Q: How does the starting design, a 67-residue minibinder, sit on its target, an Arm DNA-binding domain-containing protein from Parabacteroides?

Target: MKRQTFNVLFFIRKTRTVKSGETPIMLRITIQGQLAEMQLKRTVKPELWSQAKERCTGKDSKSVEVNRYLESIKLRLYEIHRTLEDENKLINPMEIKRRFLGLDEKHKMFFEVFQEHNDKCRELIGKDYAKVTVSRFDTCLKYFKEMLLKQYHLKDIPMKEINNAIIQDYILTLKLRRK

Starting binder: NLLQPLINVQAKYMKDNGIEQSSKGKKLLKKAIKDGDKMSEEEYEDLVAKFFAAFEEDLEKHEKLNQ

Computed backbone of the complex, before any changes:
């Protein structure tokens, strides 16, 4: 009997093409006949994907970026697996997936997500949003940054650390501004 | 409403990370979307505070389920 195997597979499903003509890249984690799958945050044109190499074959900037992303994903998964081994824990694909998703969550900062939100709304001016509405959203972000710096001495904060106490402090600053 | 982005950003964060909203959180989100323009500033601010309080409970539950 050999040691338990740990395999990471990147693949596409050609039947799941999105409107751009691209399809999401999928991840499969396999340990001793158990598996977990998830959709990754990159898409690829099927004609540019090599399943044998588990990567893009294109030389354009998007293909290069996608391949770098996939290598980064693989390294993170192997590190999670090694950490579980060092902890003498029973290792299964769902636990690796859970830790991988939790690590991505840890790196999301509040003002980064806020700025992304406002930028998406800005693209939809004239459809879903008026220009003045997006300007108000930018003002909300500006005021929150000012409060966080003045009262908490922070330039940003992780998404999961936003709590009701911080929201109440921000609301108070808005009430004081209304005078 | 000026605080609408806070609701939108938090709701998107929960969705992107698979954090299941409680029935209370879902009702507060729907109320903010449908009735937000009809609320006074103080009513909307109270709604936002309740939404984030519900989120704190939802996050704790999510972390327990995912060990």
């Amino acid at each position: 009997m050999k040691r338990q195997t740990f395999n990471v597979l990147f693949f596409i499903r050609k039947t799941r093409t999105v409107k751009s003509g691209e399809t999401p890249i999928m991840l499969r984690i396999t340990i001793q006949g158990q598996l977990a799958e998830m959709q990754l945050k990159r898409t690829v044109k099927p004609e540019l994907w090599s399943q044998a190499k588990e990567r893009c074959t294109g030389k354009d900037s998007k293909s290069v970026e996608v391949n770098r992303y996939l290598e980064s994903i693989k390294l993170r998964l192997y590190e999670i697996h090694r950490t579980l081994e060092d902890e003498n824990k029973l290792i299964n694909p769902m636990e690796i997936k859970r830790r991988f998703l939790g690590l991505d969550e840890k790196h999301k900062m509040f003002f980064e997500v806020f700025q992304e939100h406002n930028d998406k709304c800005r693209e939809l001016i004239g459809k879903d949003y008026a220009k003045v509405t997006v300007s108000r959203f930018d003002t909300c972000l500006k005021y929150f940054k000012e409060m966080l710096l003045k009262q908490y001495h922070l330039k940003d904060i992780p998404m999961k650390e936003i709590n009701n106490a911080i929201i109440q402090d921000y609301i108070l600053t808005l009430k004081l501004r209304r005078k | 409403n000026l605080l609408q982005p806070l609701i939108n950003v938090q709701a998107k964060y929960m969705k992107d990370n698979g954090i299941e909203q409680s029935s209370k959180g879902k009702k507060l989100l729907k109320k903010a979307i449908k009735d937000g323009d009809k609320m006074s500033e103080e009513e909307y601010e109270d709604l936002v505070a309740k939404f984030f309080a519900a989120f704190e409970e939802d996050l704790e539950k999510h972390e327990k389920l995912n060990q």

A: The binder's N-terminus and first helix lie against a hydrophobic patch that includes target Phe114, Phe137, Phe144 and Tyr170. Its third helix runs along target Ile162, Ile167 and Ile171, forming salt bridges with Lys175 and Arg178. All structures and binding outcomes here are computer predictions, not measurements.

Q: Binder Ala49, in the third helix, grazes target Asn164 and Gln168. With A49L, does predicted binding go down?

A: No, it goes up, making this the running best. Leucine reaches target Ile167, Gln168 and Ile171, with a backbone hydrogen bond to Asn164. It probably fills space that alanine leaves empty.

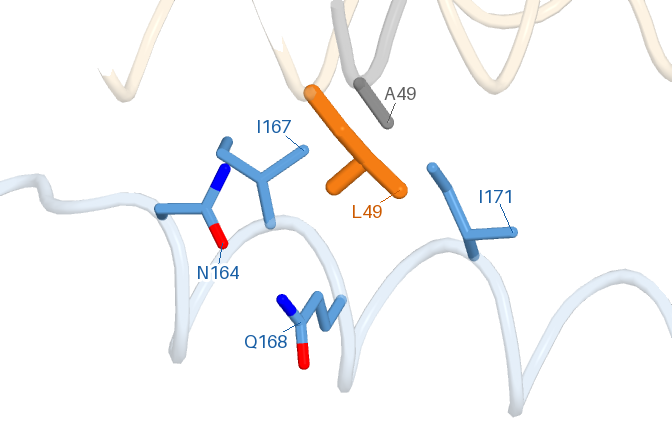
A49L beside target Asn164, Ile167, Gln168 and Ile171, with the old side chain gray, the new one orange and target residues blue. Throughout, dashed lines are the polar contacts of just the one model drawn; the discussion ignores those that don't recur across predictions.

Q: Binder Pro5 rests on target Phe114, Phe137 and Cys140, while Glu56 touches Asn163 and hydrogen-bonds to Asn164's backbone. Do P5H and E56L sacrifice predicted strength?

A: Yes, a great deal. The binder shifts, histidine trades Cys140 for a hydrogen bond to target Asn118, and leucine meets Ile162 without glutamate's bond. Either replacement could be responsible.

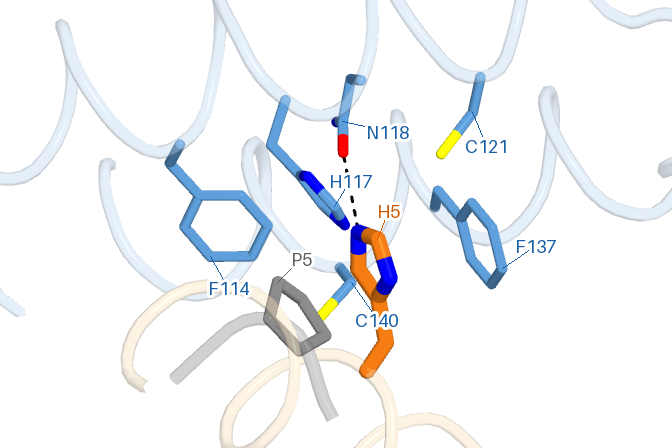
P5H with target Phe114, Asn118, Phe137 and Cys140.

Q: Binder Leu65 has no steady partner, and Asn66 brushes target Lys106. With L65Q and N66R, is the binder predicted to be less sticky?

A: No, about equally sticky, so neither is kept. Arginine forms a salt bridge with target Glu105, perhaps too exposed to matter.

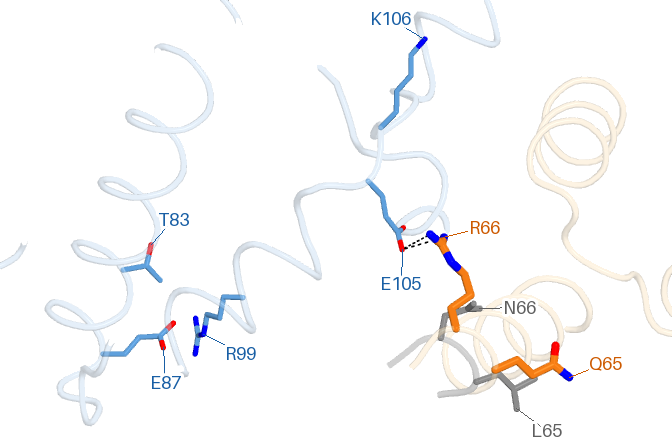
N66R and L65Q with target Glu105 and Lys106.

Q: Binder Ala53 grazes target Asn164, and Gln67 has no lasting contact. Are A53L and Q67E likely to harm binding?

A: No, they look neutral and are dropped. Leucine leans on Asn164, a polar partner that probably offers it little, and glutamate only skims the target.

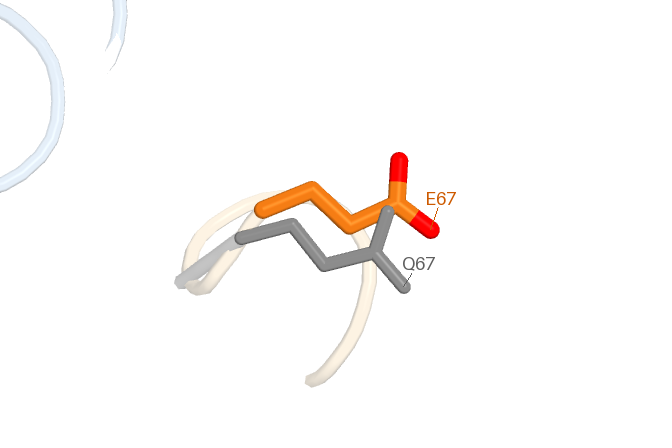
Q67E, with the old binder overlaid on the new pose and no target residue close enough to draw.

Q: Binder Glu45 touches target Ile171 and pairs with Lys175. Does E45F strengthen or weaken the modelled complex?

A: It weakens it. Phenylalanine contacts Ile171, Leu174 and Lys175 but cannot form a salt bridge. Although binder Glu42 picks up Lys175, this charged edge seems to prefer an acid at position 45.

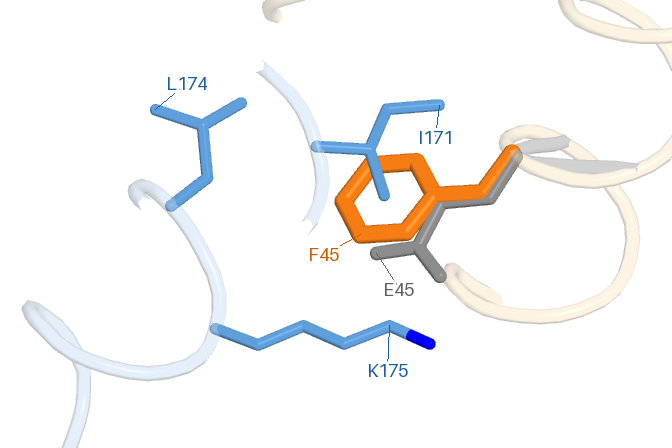
E45F with target Ile171, Leu174 and Lys175, the old binder overlaid on the new pose.

Q: Binder Pro5 sits against target Phe114, Phe137 and Cys140. After P5K alone, does predicted binding fall?

A: Yes, sharply. Lysine hydrogen-bonds to target His117 and Asn118, but Cys140 is lost and the binder shifts. As with histidine, a larger polar side chain seems a poor fit for this hydrophobic spot.

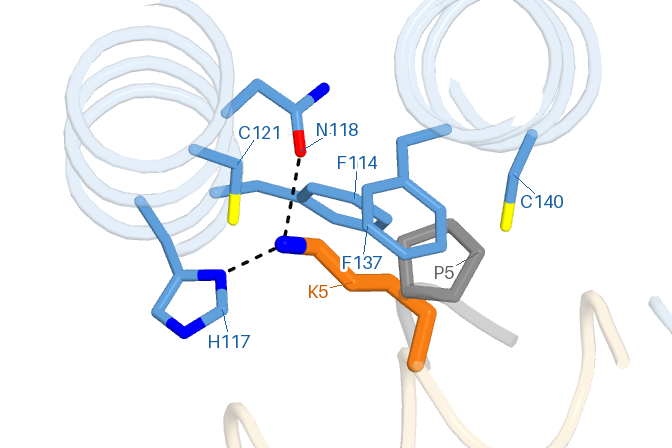
P5K with target Phe114, His117, Asn118, Phe137 and Cys140.

Q: Binder Val48 brushes target Ile167, and Leu65 is unengaged. Do V48A and L65E cost predicted strength?

A: No, strength is about preserved, and the running best stands. Neither new residue has a steady partner, suggesting both positions are peripheral.

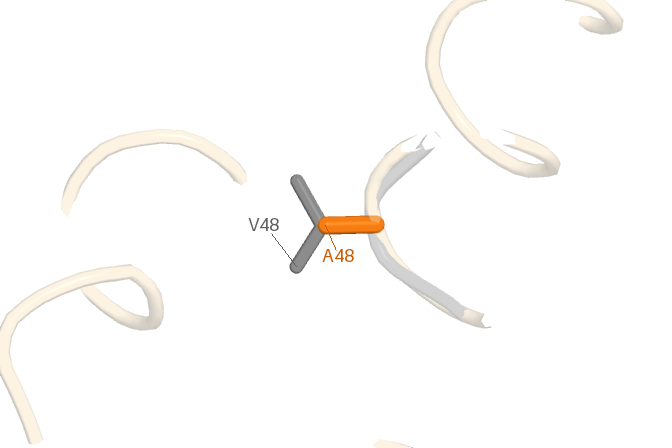
V48A, with the old binder overlaid on the new pose and no target residue near enough to draw.

Q: Binder Tyr13 lies on target Met159, and Ala53 grazes Asn164. Do Y13W and A53D make the binder less sticky in the prediction?

A: No, stickier, and both enter the running best. Tryptophan spreads across target Glu105, Lys106, Met159 and Lys160, hydrogen-bonding to Glu105's backbone, while aspartate hydrogen-bonds to Asn164. The broader ring and the polar pairing could each help.

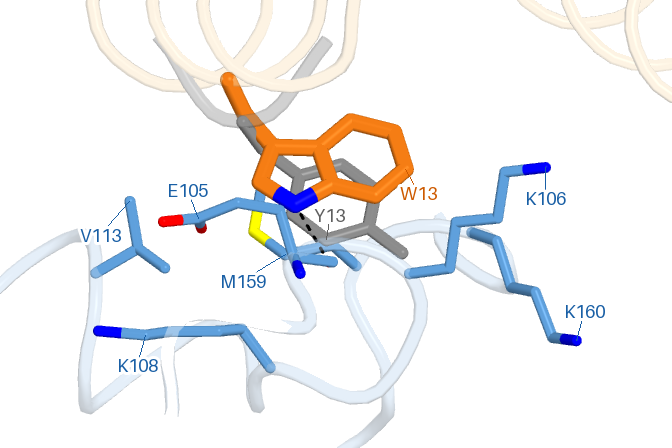
Y13W with target Glu105, Lys106, Met159 and Lys160.

Q: Binder Phe55 lightly contacts target Met159, Lys160 and Ile162. Is F55Y likely to hurt binding?

A: No, it is likely neutral and is left out. Tyrosine hydrogen-bonds to Met159's backbone, but binder Gln10 loses its own bond there, possibly an even trade.

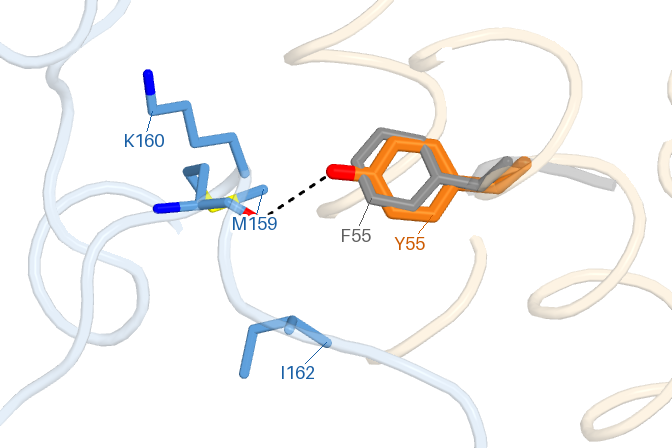
F55Y with target Met159, Lys160 and Ile162.

Q: Binder Leu65 still lacks a steady partner. Does L65E alone strengthen or weaken the predicted complex?

A: Neither, so leucine stays. Glutamate finds no partner either, as expected for a position outside the interface.

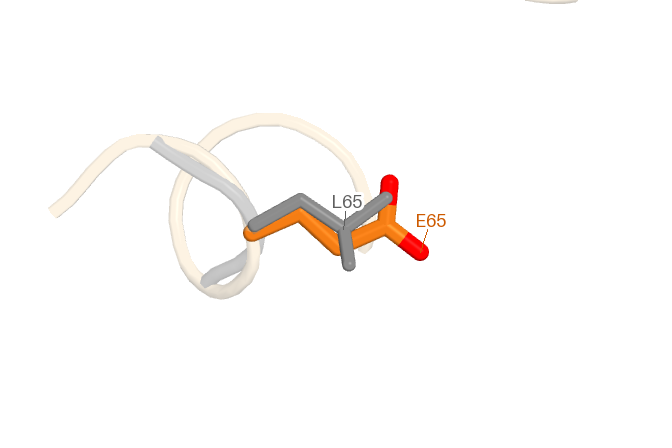
L65E, with the old binder overlaid on the new pose and no target residue within drawing range.

Q: Binder Phe52 covers target Ile162 and Ile167, and Glu56 bonds to Asn164's backbone. With F52L and E56T, does predicted binding drop?

A: Yes, it drops. Leucine keeps Ile167 and meets Asn163 and Asn164 but loses Ile162, while threonine has no steady contact. Shorter reach at either position could explain it.

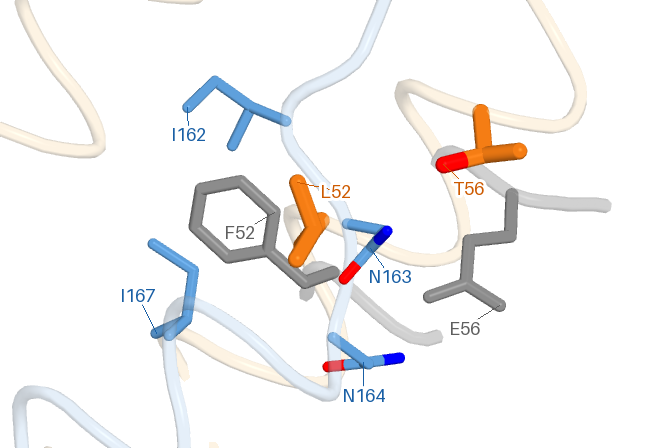
F52L and E56T with target Ile162, Asn163, Asn164 and Ile167.

Q: Binder Leu3 nestles against target Tyr170 and Ile171, and Gln10 hydrogen-bonds to Met159's backbone. Do L3M and Q10D give up predicted strength?

A: Yes, heavily. No reliable binding arrangement emerges, so there are no contacts to explain it. Aspartate near hydrophobic residues may be costly, but methionine cannot be cleared.

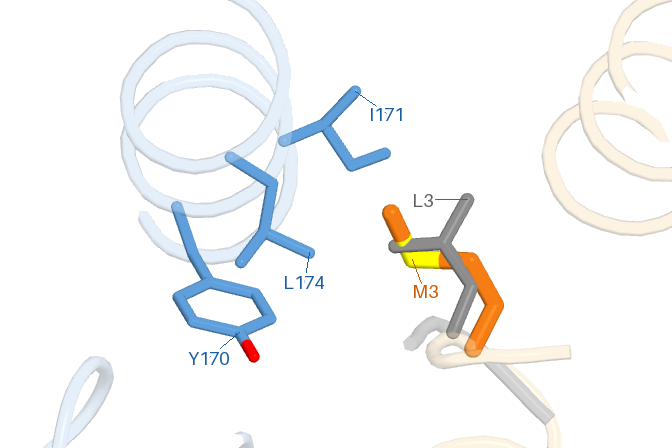
L3M with target Tyr170, Ile171 and Leu174.

Q: Binder Leu2 contacts target Thr139, Cys140, Tyr143 and Leu174, with a backbone hydrogen bond to Tyr170. Does L2M reduce predicted stickiness?

A: No, it stays about level, and leucine is retained. Methionine keeps Thr139, Cys140 and Tyr143, apparently enough hydrophobic contact despite losing the others.

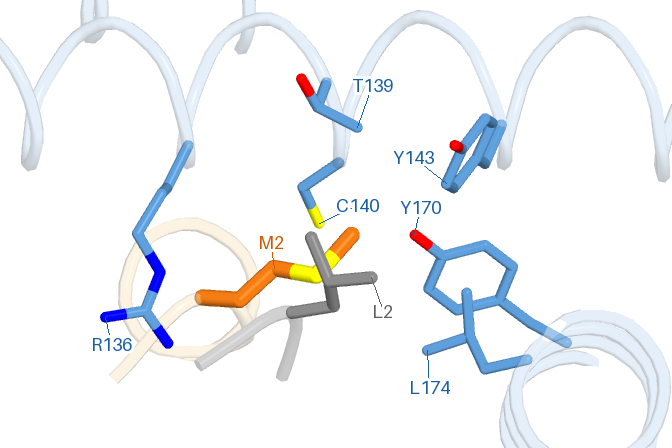
L2M with target Thr139, Cys140, Tyr143, Tyr170 and Leu174.

Q: Binder Leu6 sits among target Phe110, Phe114, Cys140, Phe144 and Tyr170, and Glu56 still bonds to Asn164. Are L6V and E56L likely to be harmful?

A: Yes, likely harmful. Valine keeps only Phe144 and Tyr170, and leucine merely grazes Ile162. An underfilled pocket, the lost hydrogen bond or both may be to blame.

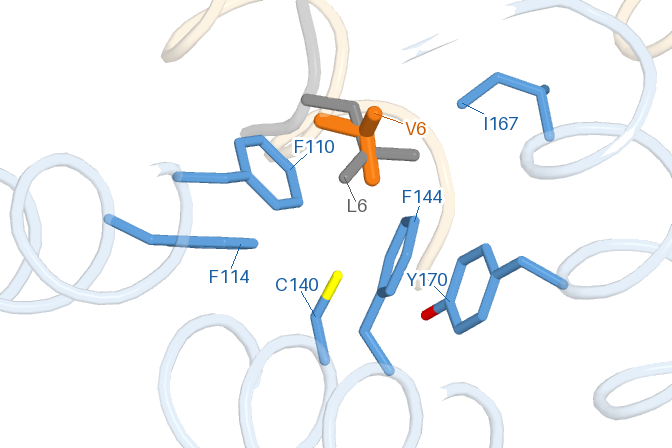
L6V with target Phe110, Phe114, Cys140, Phe144 and Tyr170.

Q: Binder Gln10 hydrogen-bonds to target Met159's backbone. Does Q10I strengthen or weaken the computed complex?

A: It strengthens it and becomes the running best. Isoleucine only brushes target Phe110 and Met159, so contacts explain little. A preference for nonpolar side chains here would also fit the result with aspartate.

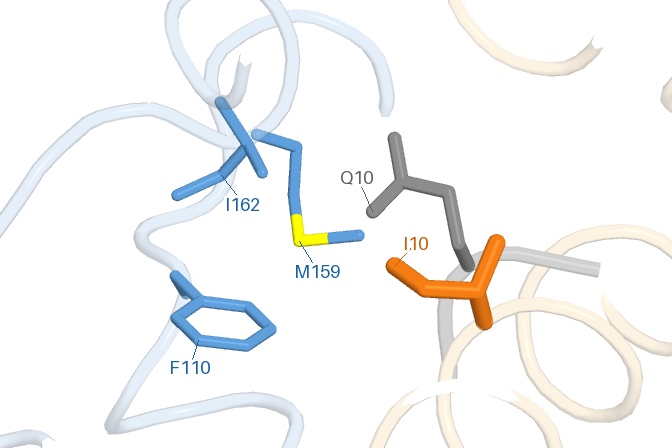
Q10I with target Phe110, Met159 and Ile162.

Q: Binder Gln4 now has no steady partner, and Glu56 touches target Asn163 and bonds to Asn164. With Q4E and E56Q, does predicted binding go down?

A: No, it rises, and both are kept. Glu4 forms a salt bridge with target Arg136, while Gln56 touches Lys160 and hydrogen-bonds to the backbones of Met159 and Ile162. Glutamine's amide can donate to backbone carbonyls, which may help, but either replacement could drive the gain.

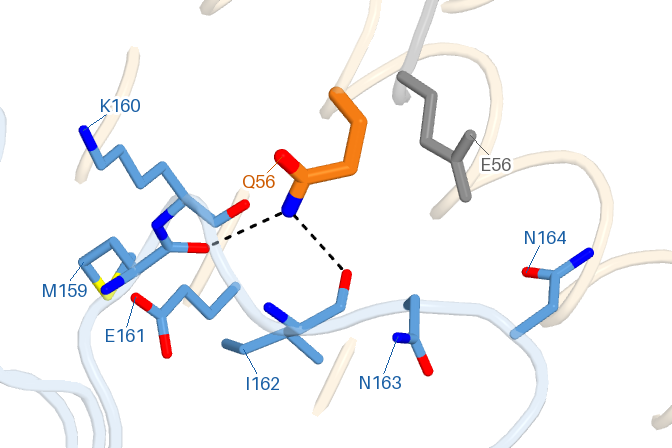
E56Q with target Met159, Lys160, Ile162 and Asn164.

Q: Which design is best overall?

A: That last one, carrying Q4E, Q10I, Y13W, A49L, A53D and E56Q. It is predicted to bind far better than the start, with a confidently modelled interface.

Final binder: NLLEPLINVIAKWMKDNGIEQSSKGKKLLKKAIKDGDKMSEEEYEDLVLKFFDAFQEDLEKHEKLNQ

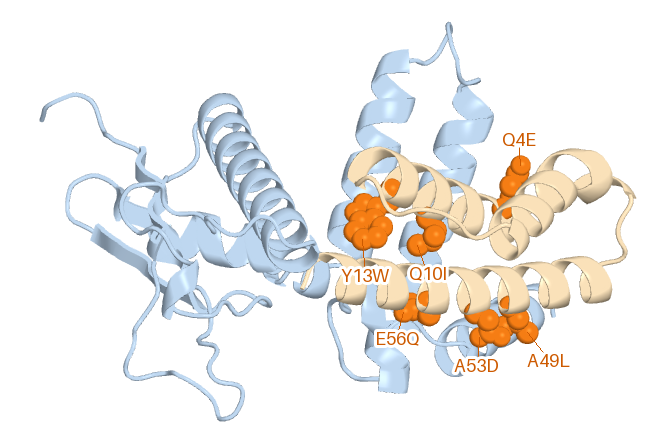
The final complex, with the target pale blue, the binder pale orange and side chains that differ from the start as orange spheres.

Q: What does this target want from a binder?

A: The predictions favor hydrophobic binder residues at positions 2, 3, 5 and 6 against the target's aromatic patch, with compact proline at 5. Leu49 and Phe52 cover the target's isoleucines, while Ile10 and Trp13 lie near its Met159. Around that core, they favor acids at 4 and 45 facing target Arg136 and Lys175, and hydrogen-bonding side chains at 53 and 56. Support for the choices at 4, 13, 53 and 56 comes from paired replacements.

They disfavor large polar residues at 5 and phenylalanine at 45. Less certainly, they warn against shrinking 6 or 52, leucine or threonine at 56, and combining Met3 with Asp10. Replacements at the binder's C-terminal tip make little predicted difference.